Changing a minibinder against MoaD

The target is the molybdopterin synthase subunit MoaD from Chitinophagaceae.

Target sequence: MNIIDGMKTKVLLFGQLAEAAAPEMEIFDVRDTDQLVQEINKRFPALSSMHYRIAVNKNLITENTTITNTTTVALLPAFSGG

Starting binder sequence: SKELSDEEAEEFLEAAIKKLKEKKNLTDEEEKNLLFAIIKRRRFKQLKLDQKIVKEVFPEGSEEEKEFRKQLANERKKVIKEIEEFKKKLQ

Backbone model:
């Protein structure tokens, strides 16, 4: 079993989310999107009050979703009027 | 009247920021103008990056990609209009 673990999740952020944090970041050792959001909120508390949708491996999700060893996650804001 | 191109909008904001930053003392109105220009430059640059990387988020040609690109385009048009109004105010 390869537990080298540096399980590395690439996160892309758009719009005002990127402005409040960064356009891209790497988060280590999270197993699902709930944990991912917790880590992001620790690093960038401003994001905890913002609304966004999450895409995992190019699929929009509506519930806590497992993150695997090749996962890219995107945080997609609601733009104005939305 | 002609809409600003992306290049014209960026050039205008950069020039406005440079001019205002070079002044020793800004009036309250000039401070508001500087903040506005910095915020819009940041938003505009971020929207351009967003457009380049949408392909990493959605399958190419998907309805989700098309809808998100439409949202980005609409937000970009809104920002351009705000910059145009700002430019008229300074003339």
């Amino acid at each position: 079993m390869n537990i080298i673990d540096g399980m590395k999740t690439k996160v892309l952020l758009f719009g005002q989310l990127a402005e409040a944090a960064a356009p891209e970041m790497e988060i280590f050792d999270v197993r699902d999107t709930d944990q991912l959001v917790q880590e992001i909120n620790k690093r960038f508390p401003a994001l905890s009050s913002m609304h966004y949708r999450i895409a995992v491996n190019k699929n929009l999700i509506t519930e806590n979703t497992t993150i695997t060893n090749t996962t890219t996650v995107a945080l997609l804001p609601a733009f104005s009027g939305g | 009247s002609k809409e600003l191109s992306d290049e014209e909008a960026e050039e205008f904001l950069e020039a406005a920021i440079k001019k205002l930053k070079e002044k020793k003392n800004l009036t309250d109105e000039e401070e508001k103008n500087l903040l506005f220009a910095i915020i819009k430059r940041r938003r505009f640059k971020q929207l351009k990056l967003d457009q380049k990387i949408v392909k990493e988020v959605f399958p190419e040609g998907s309805e989700e990609e098309k809808e998100f690109r439409k949202q980005l385009a609409n937000e970009r048009k809104k920002v351009i209009k705000e910059i145009e109004e700002f430019k008229k105010k300074l003339q």

All structures and outcomes here are computed predictions, untested by experiment.

The starting binder serves as the template, and the first design changes it by I53Q, V57I and E75D. In the binder's second helix, I53 touches target F14, and V57 touches target F14, A74 and L76. In its third helix, E75 lies against target F79. The design ranks far lower and is dropped. Q53 and I57 keep the same partners, but D75 only grazes target G81, and binder F68 and L72 also lose target F79. Loosened packing around that ring may contribute.

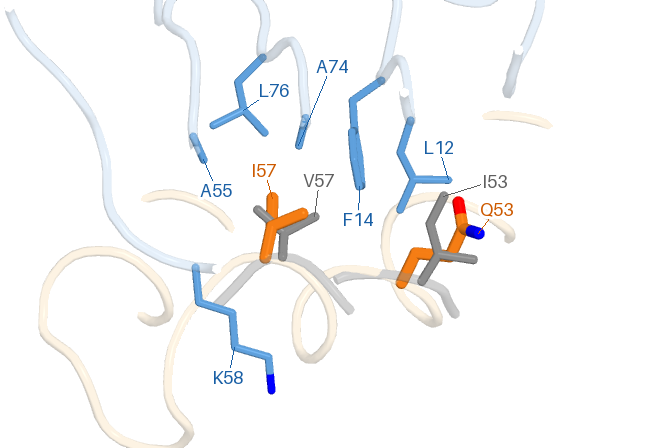
V57I and I53Q, with old side chains in gray, new ones in orange, and target residues including F14, A74 and L76 in blue. These views use one predicted model apiece and draw its polar contacts as dashes; the text counts only contacts that most of the models share.

The next design pairs I53L with L72I, at positions touching target F14 and F79, respectively. The calculation favors it, and it becomes the template. Both residues keep their partners, and binder Q71 also reaches target F79. Leucine and isoleucine differ only in branching, so a better fit to the rings is plausible.

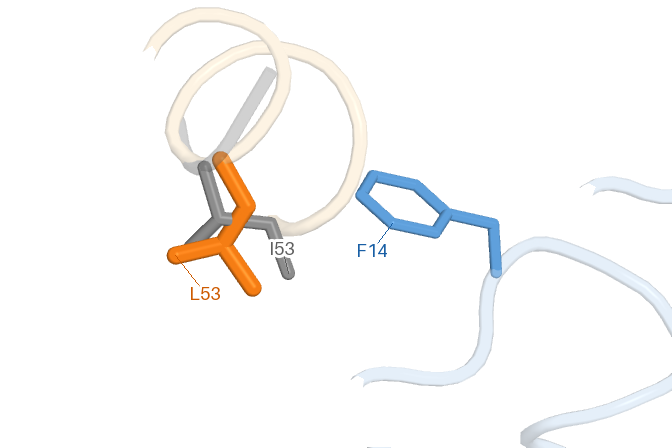
I53L beside target F14.

R43Q, L49K and K78R alter a salt bridge to target E19, a contact with target P23, and contacts with S80 and G82 in the target's tail. This design scores below the template. Q43 still touches E19 but lacks the charge to pair with it, while K49 and R78 find no stable partner. Any of these losses could matter.

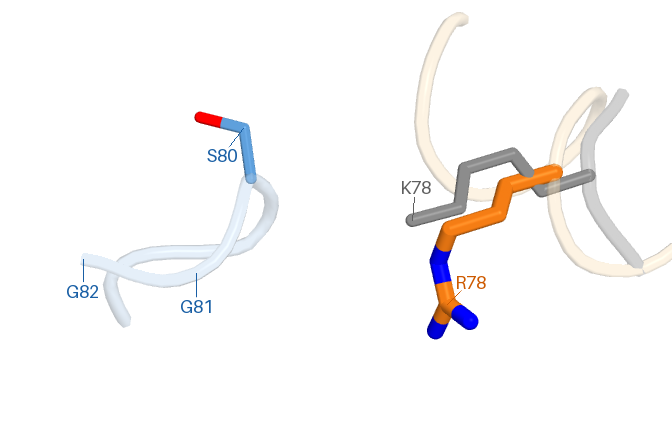
K78R near target S80, G81 and G82.

E56F replaces a residue touching target L12, while I72E and E75N replace two that flank target F79. The result ranks far lower. The binder cannot be placed reliably, so its new contacts are unknown. Putting a charge at hydrophobic position 72 is one possible cause.

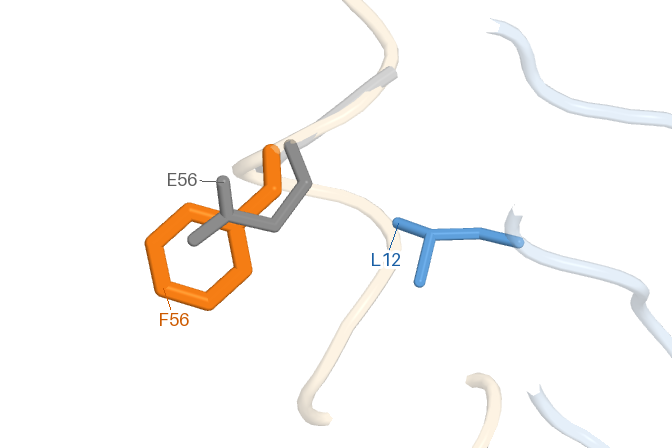
E56F with target L12.

Q46N, E56A and F68M come next. In the template, Q46 lies across target G15, A18 and E19, E56 meets target L12, and F68 spans target F14, L76 and F79. The calculation strongly disfavors the combination. No dependable binding geometry emerges, leaving the responsible change unclear.

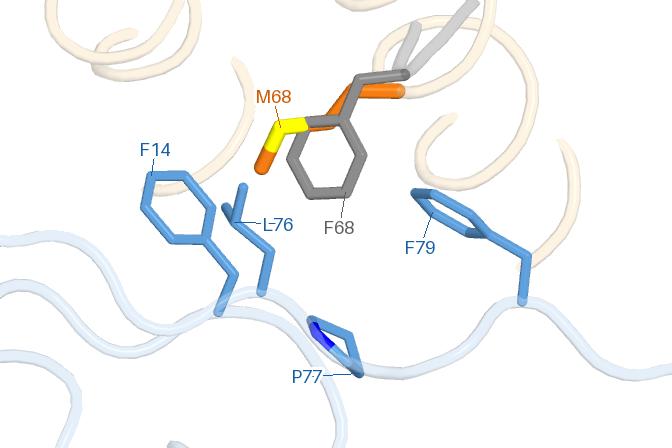
F68M with target F14, L76, P77 and F79.

F58Q changes a binder loop residue resting on target L60 and L76, and I72F enlarges one beside target F79. The modelled interaction gets much weaker. Q58 retains L60 but loses L76, while F72 reaches target F14, P77 and F79, and several contacts along the binder's second helix vanish. The loop may need its hydrophobic ring, or the bulkier F72 may displace the binder.

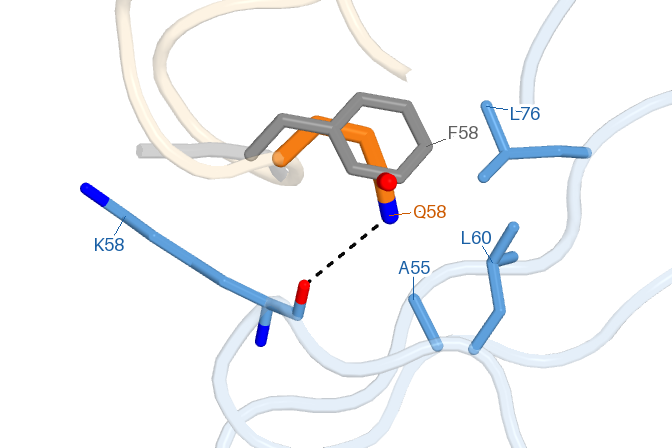
F58Q among target A55, K58, L60 and L76.

E56D and E75R replace the glutamates touching target L12 and F79. This pair ranks lower. R75 stays against F79, but D56 only brushes target L12 and K58. Aspartate may be too short to pack there, though a cost from the arginine cannot be excluded.

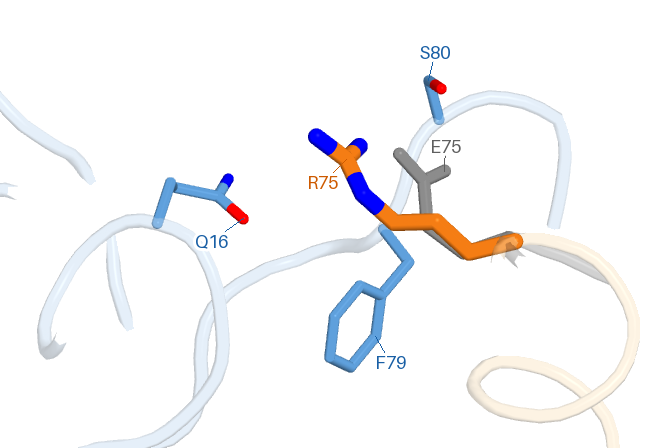
E75R near target Q16, F79 and S80.

Another design combines R43K, D50E and E64N. R43 pairs with target E19, D50 touches target F14 and hydrogen bonds to the backbone of target G15, and E64 skims target L60. It scores far below the template. K43 keeps the salt bridge, and E50 and N64 keep their positions' contacts, but binder R42 and Q46 lose packing around target G15, A18 and E19. The longer side chain at 50 might push this part of the helix away.

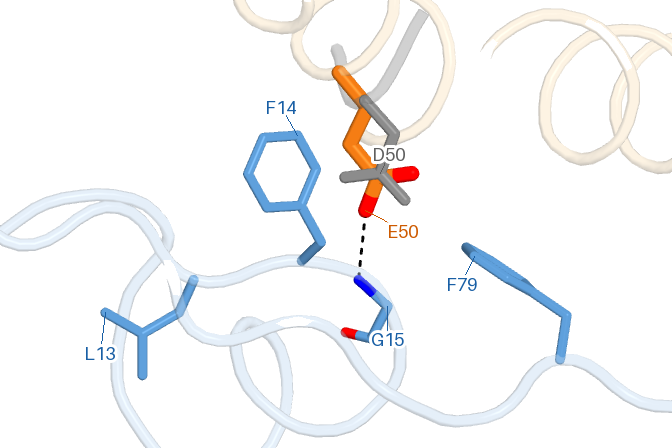
D50E with target L13, F14, G15 and F79.

V57L enlarges the residue nestled among target F14, A74 and L76, while I72V shrinks one against target F79. The design is heavily disfavored by the calculation. With no reliable placement, its contacts cannot be read. Both designs that enlarge V57 fare badly, hinting at limited room, although neither changes it alone.

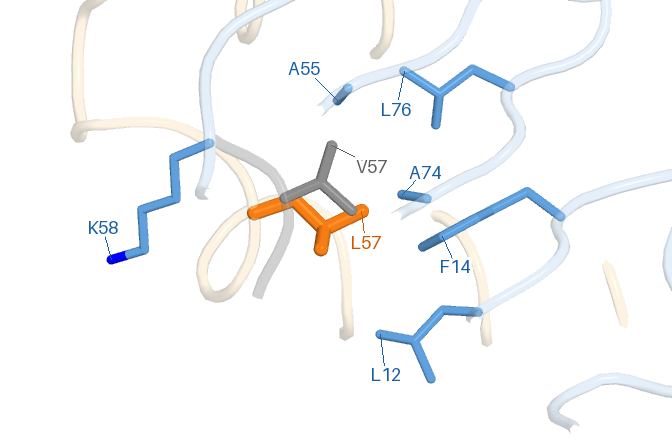
V57L with target residues including F14, A74 and L76.

R43Q returns alongside F68L and Q71A. R43 pairs with target E19, F68 touches target F14, L76 and F79, and Q71 also touches F79. The ranking is essentially unchanged, and the template stays. Q43 loses the salt bridge, and L68 and A71 touch only F79. Meanwhile, binder F58 gains target A55 and K58, and binder E75 hydrogen bonds to the backbone of target S80. Gains and losses may cancel.

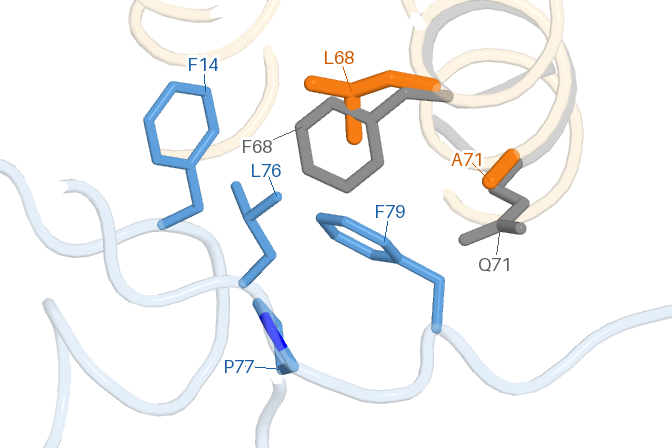
F68L and Q71A near target F14, L76, P77 and F79.

K55R and K78A replace a lysine that hardly reaches target K58 and one that contacts target S80 and G82. The modelled interaction weakens. R55 remains marginal and A78 has no lasting contact, so the lost hold on the target's tail is the likelier explanation.

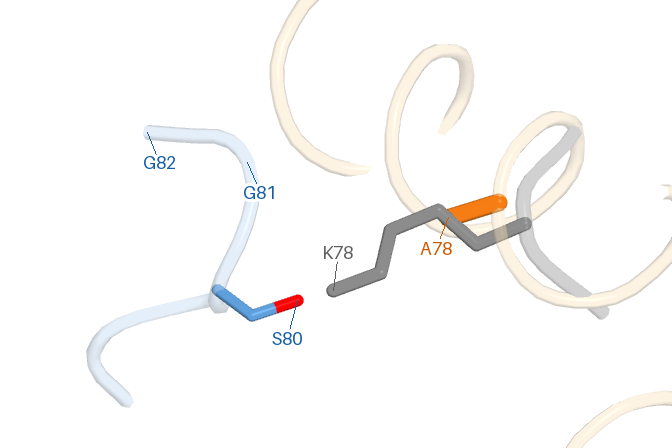
K78A near target S80, G81 and G82.

Q46L and E75V make two polar positions hydrophobic, the first lying on target G15, A18 and E19, the second on target F79. The design ranks below the template. L46 trades G15 for target P23, V75 adds target G81, and binder L47 loses F79. Binder R42 and R43 gain hydrogen bonds to the target backbone, which apparently do not offset the shifted packing.

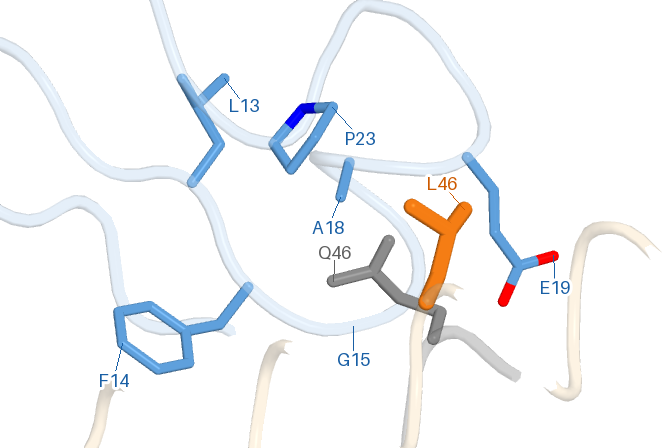
Q46L with target residues including G15, A18, E19 and P23.

In L47N, L53V and E75D, all three old residues touch target rings: L53 meets F14, and the others meet F79. The calculation disfavors this set. V53 and D75 keep their partners, but N47 disengages, and binder R43 loses its salt bridge to target E19. Less nonpolar surface against the rings could be part of the cost.

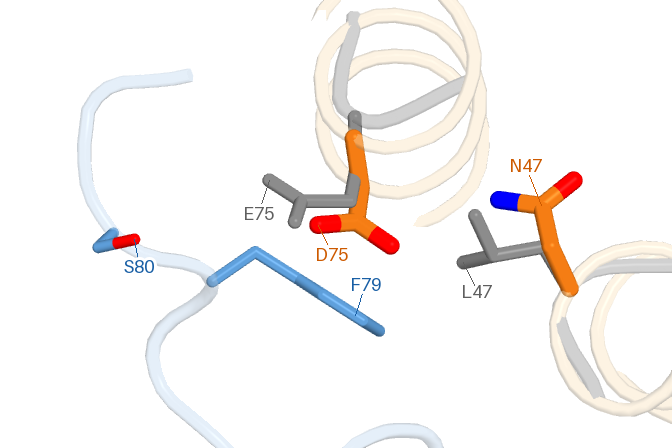
E75D and L47N near target F79 and S80.

L49R, F68A and Q71E change the contact with target P23, the ring spanning target F14, L76 and F79, and another neighbor of F79. The design ranks much lower. R49 hydrogen bonds to the backbone of target L13 and P23, and E71 keeps F79, but A68 has no steady partner and binder V57 loses L76. The new polar bonds probably cannot repay a hole in the hydrophobic center.

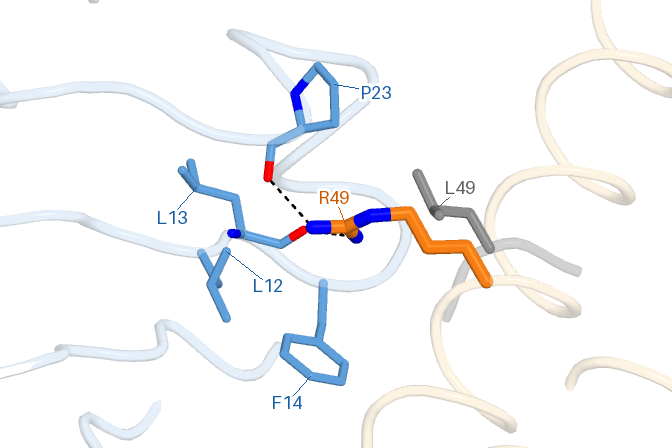
L49R with target L12, L13, F14 and P23.

E64D shortens a residue at the edge of target L60, and K78R again replaces the lysine touching target S80 and G82. This design scores above the template and takes its place. D64 remains peripheral, while R78 rests against target G81. These contacts do not readily explain the gain. K78R also appears in an earlier, lower-ranked design, so a group's outcome need not apply to each member.

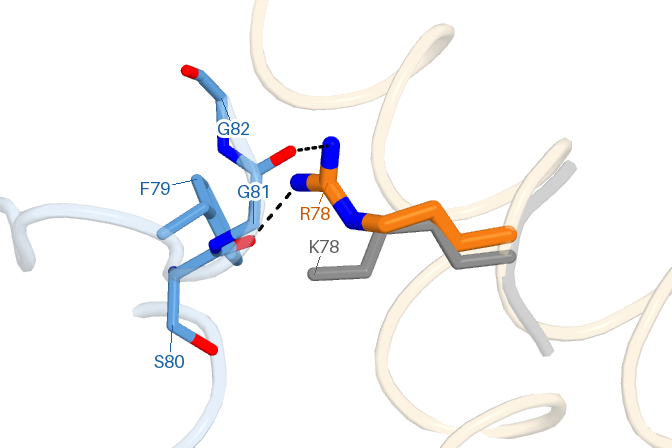
K78R with target F79, S80, G81 and G82.

F68L, E75K and R76H follow. F68 spans target F14, L76 and F79, E75 touches F79, and binder R76 has no stable target contact. The modelled interaction gets stronger, and all three changes enter the template. L68 keeps target L76 and F79, and H76 stays off the interface. K75 lies against target F79 and G82 and hydrogen bonds to target Q16 and the S80 backbone, while binder K40 and R43 now bond to the G82 backbone. Since the earlier design with F68L shows no gain, this polar network is a plausible source, perhaps helped by positive charge near the target's terminal carboxylate.

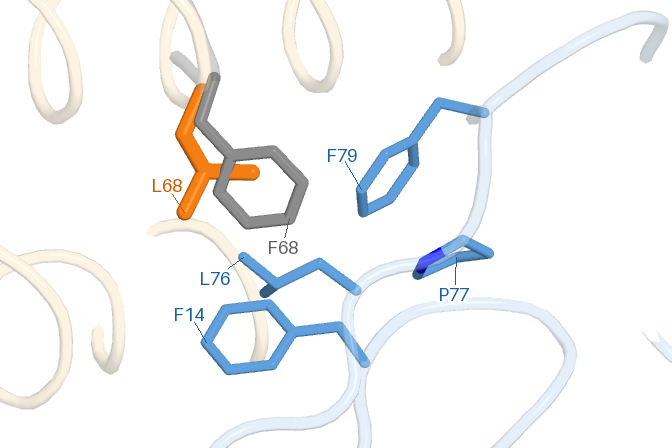
F68L with target F14, L76, P77 and F79.

K40Y and D50P replace residues that hydrogen bond to the target backbone at G82 and G15, with D50 also touching target F14 and F79. The result scores far below the template. Y40 makes no lasting contact, P50 keeps only F14, and binder R43 loses target Q16 and G82. Proline cannot supply aspartate's hydrogen bond and may also distort the helix.

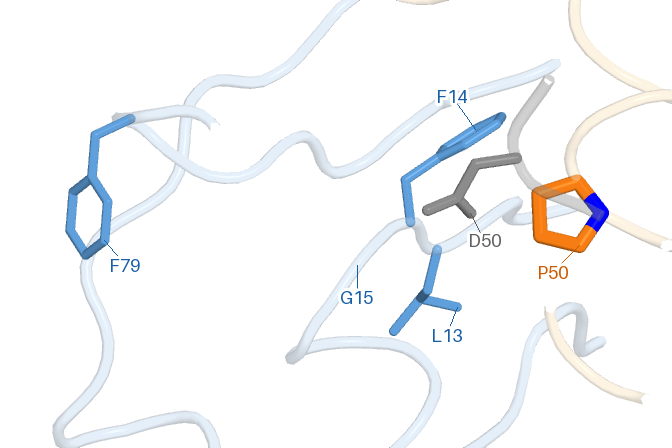
D50P with target L13, F14, G15 and F79.

K40I and K55I exchange the lysine bonded to target G82 and the one skirting target K58. This design ranks lower and is set aside. I55 stays marginal, I40 loses its contact, and binder R43 and K75 lose their hydrogen bonds to target G82 and Q16, respectively. Both designs replacing K40 disturb this network, suggesting that the lysine helps hold it together.

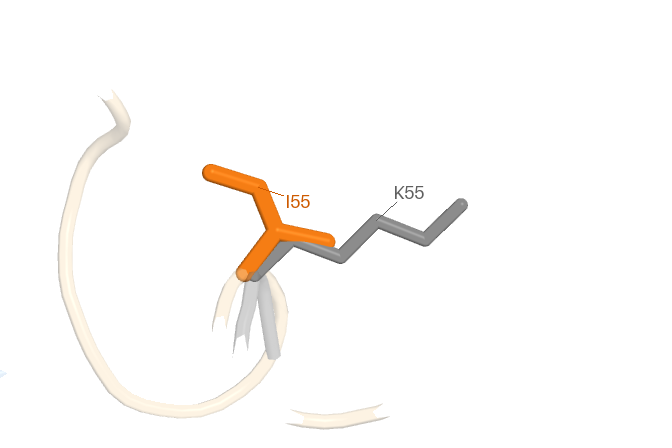
K55I, with no target residue close enough to be drawn.

The best design carries I53L, E64D, F68L, L72I, E75K, R76H and K78R. It ranks far above the starting binder, and its interface is predicted with confidence.

Final binder sequence: SKELSDEEAEEFLEAAIKKLKEKKNLTDEEEKNLLFAIIKRRRFKQLKLDQKLVKEVFPEGSEDEKELRKQIANKHKRVIKEIEEFKKKLQ

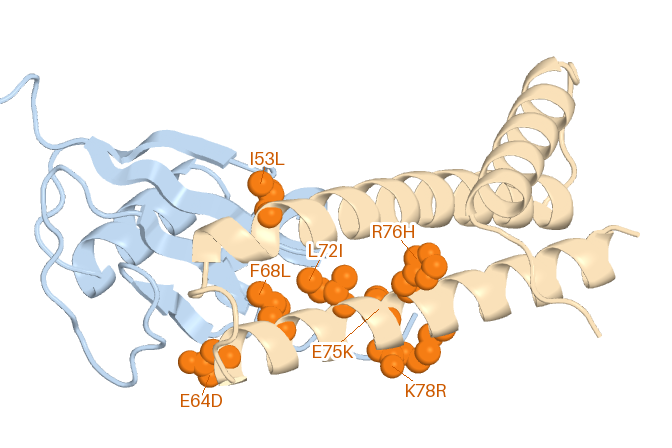
The final complex, with the target in pale blue, the binder in pale orange, and side chains that differ from the start as orange spheres.

The predictions favor a binder that covers target F14, L76 and F79 with closely fitted hydrophobic side chains. On the binder, that means leucine at 47 and 53, a compact valine at 57, phenylalanine at 58, leucine or phenylalanine at 68, and isoleucine at 72.

Around this center, they favor polar residues of suitable reach: binder Q46 and D50 by target G15, R43 by target E19, and E56 against target L12. The target's tail, from S80 to G82, is best met by long, positively charged side chains that can hydrogen bond to its backbone, as binder K40, R43, K75 and R78 do.

The calculation disfavors designs that enlarge binder position 57, put polar residues at 47, 53, 58 or 72, cut 68 down to alanine, or replace K40, Q46 or D50. Because every design combines changes, these preferences remain inferences about individual positions.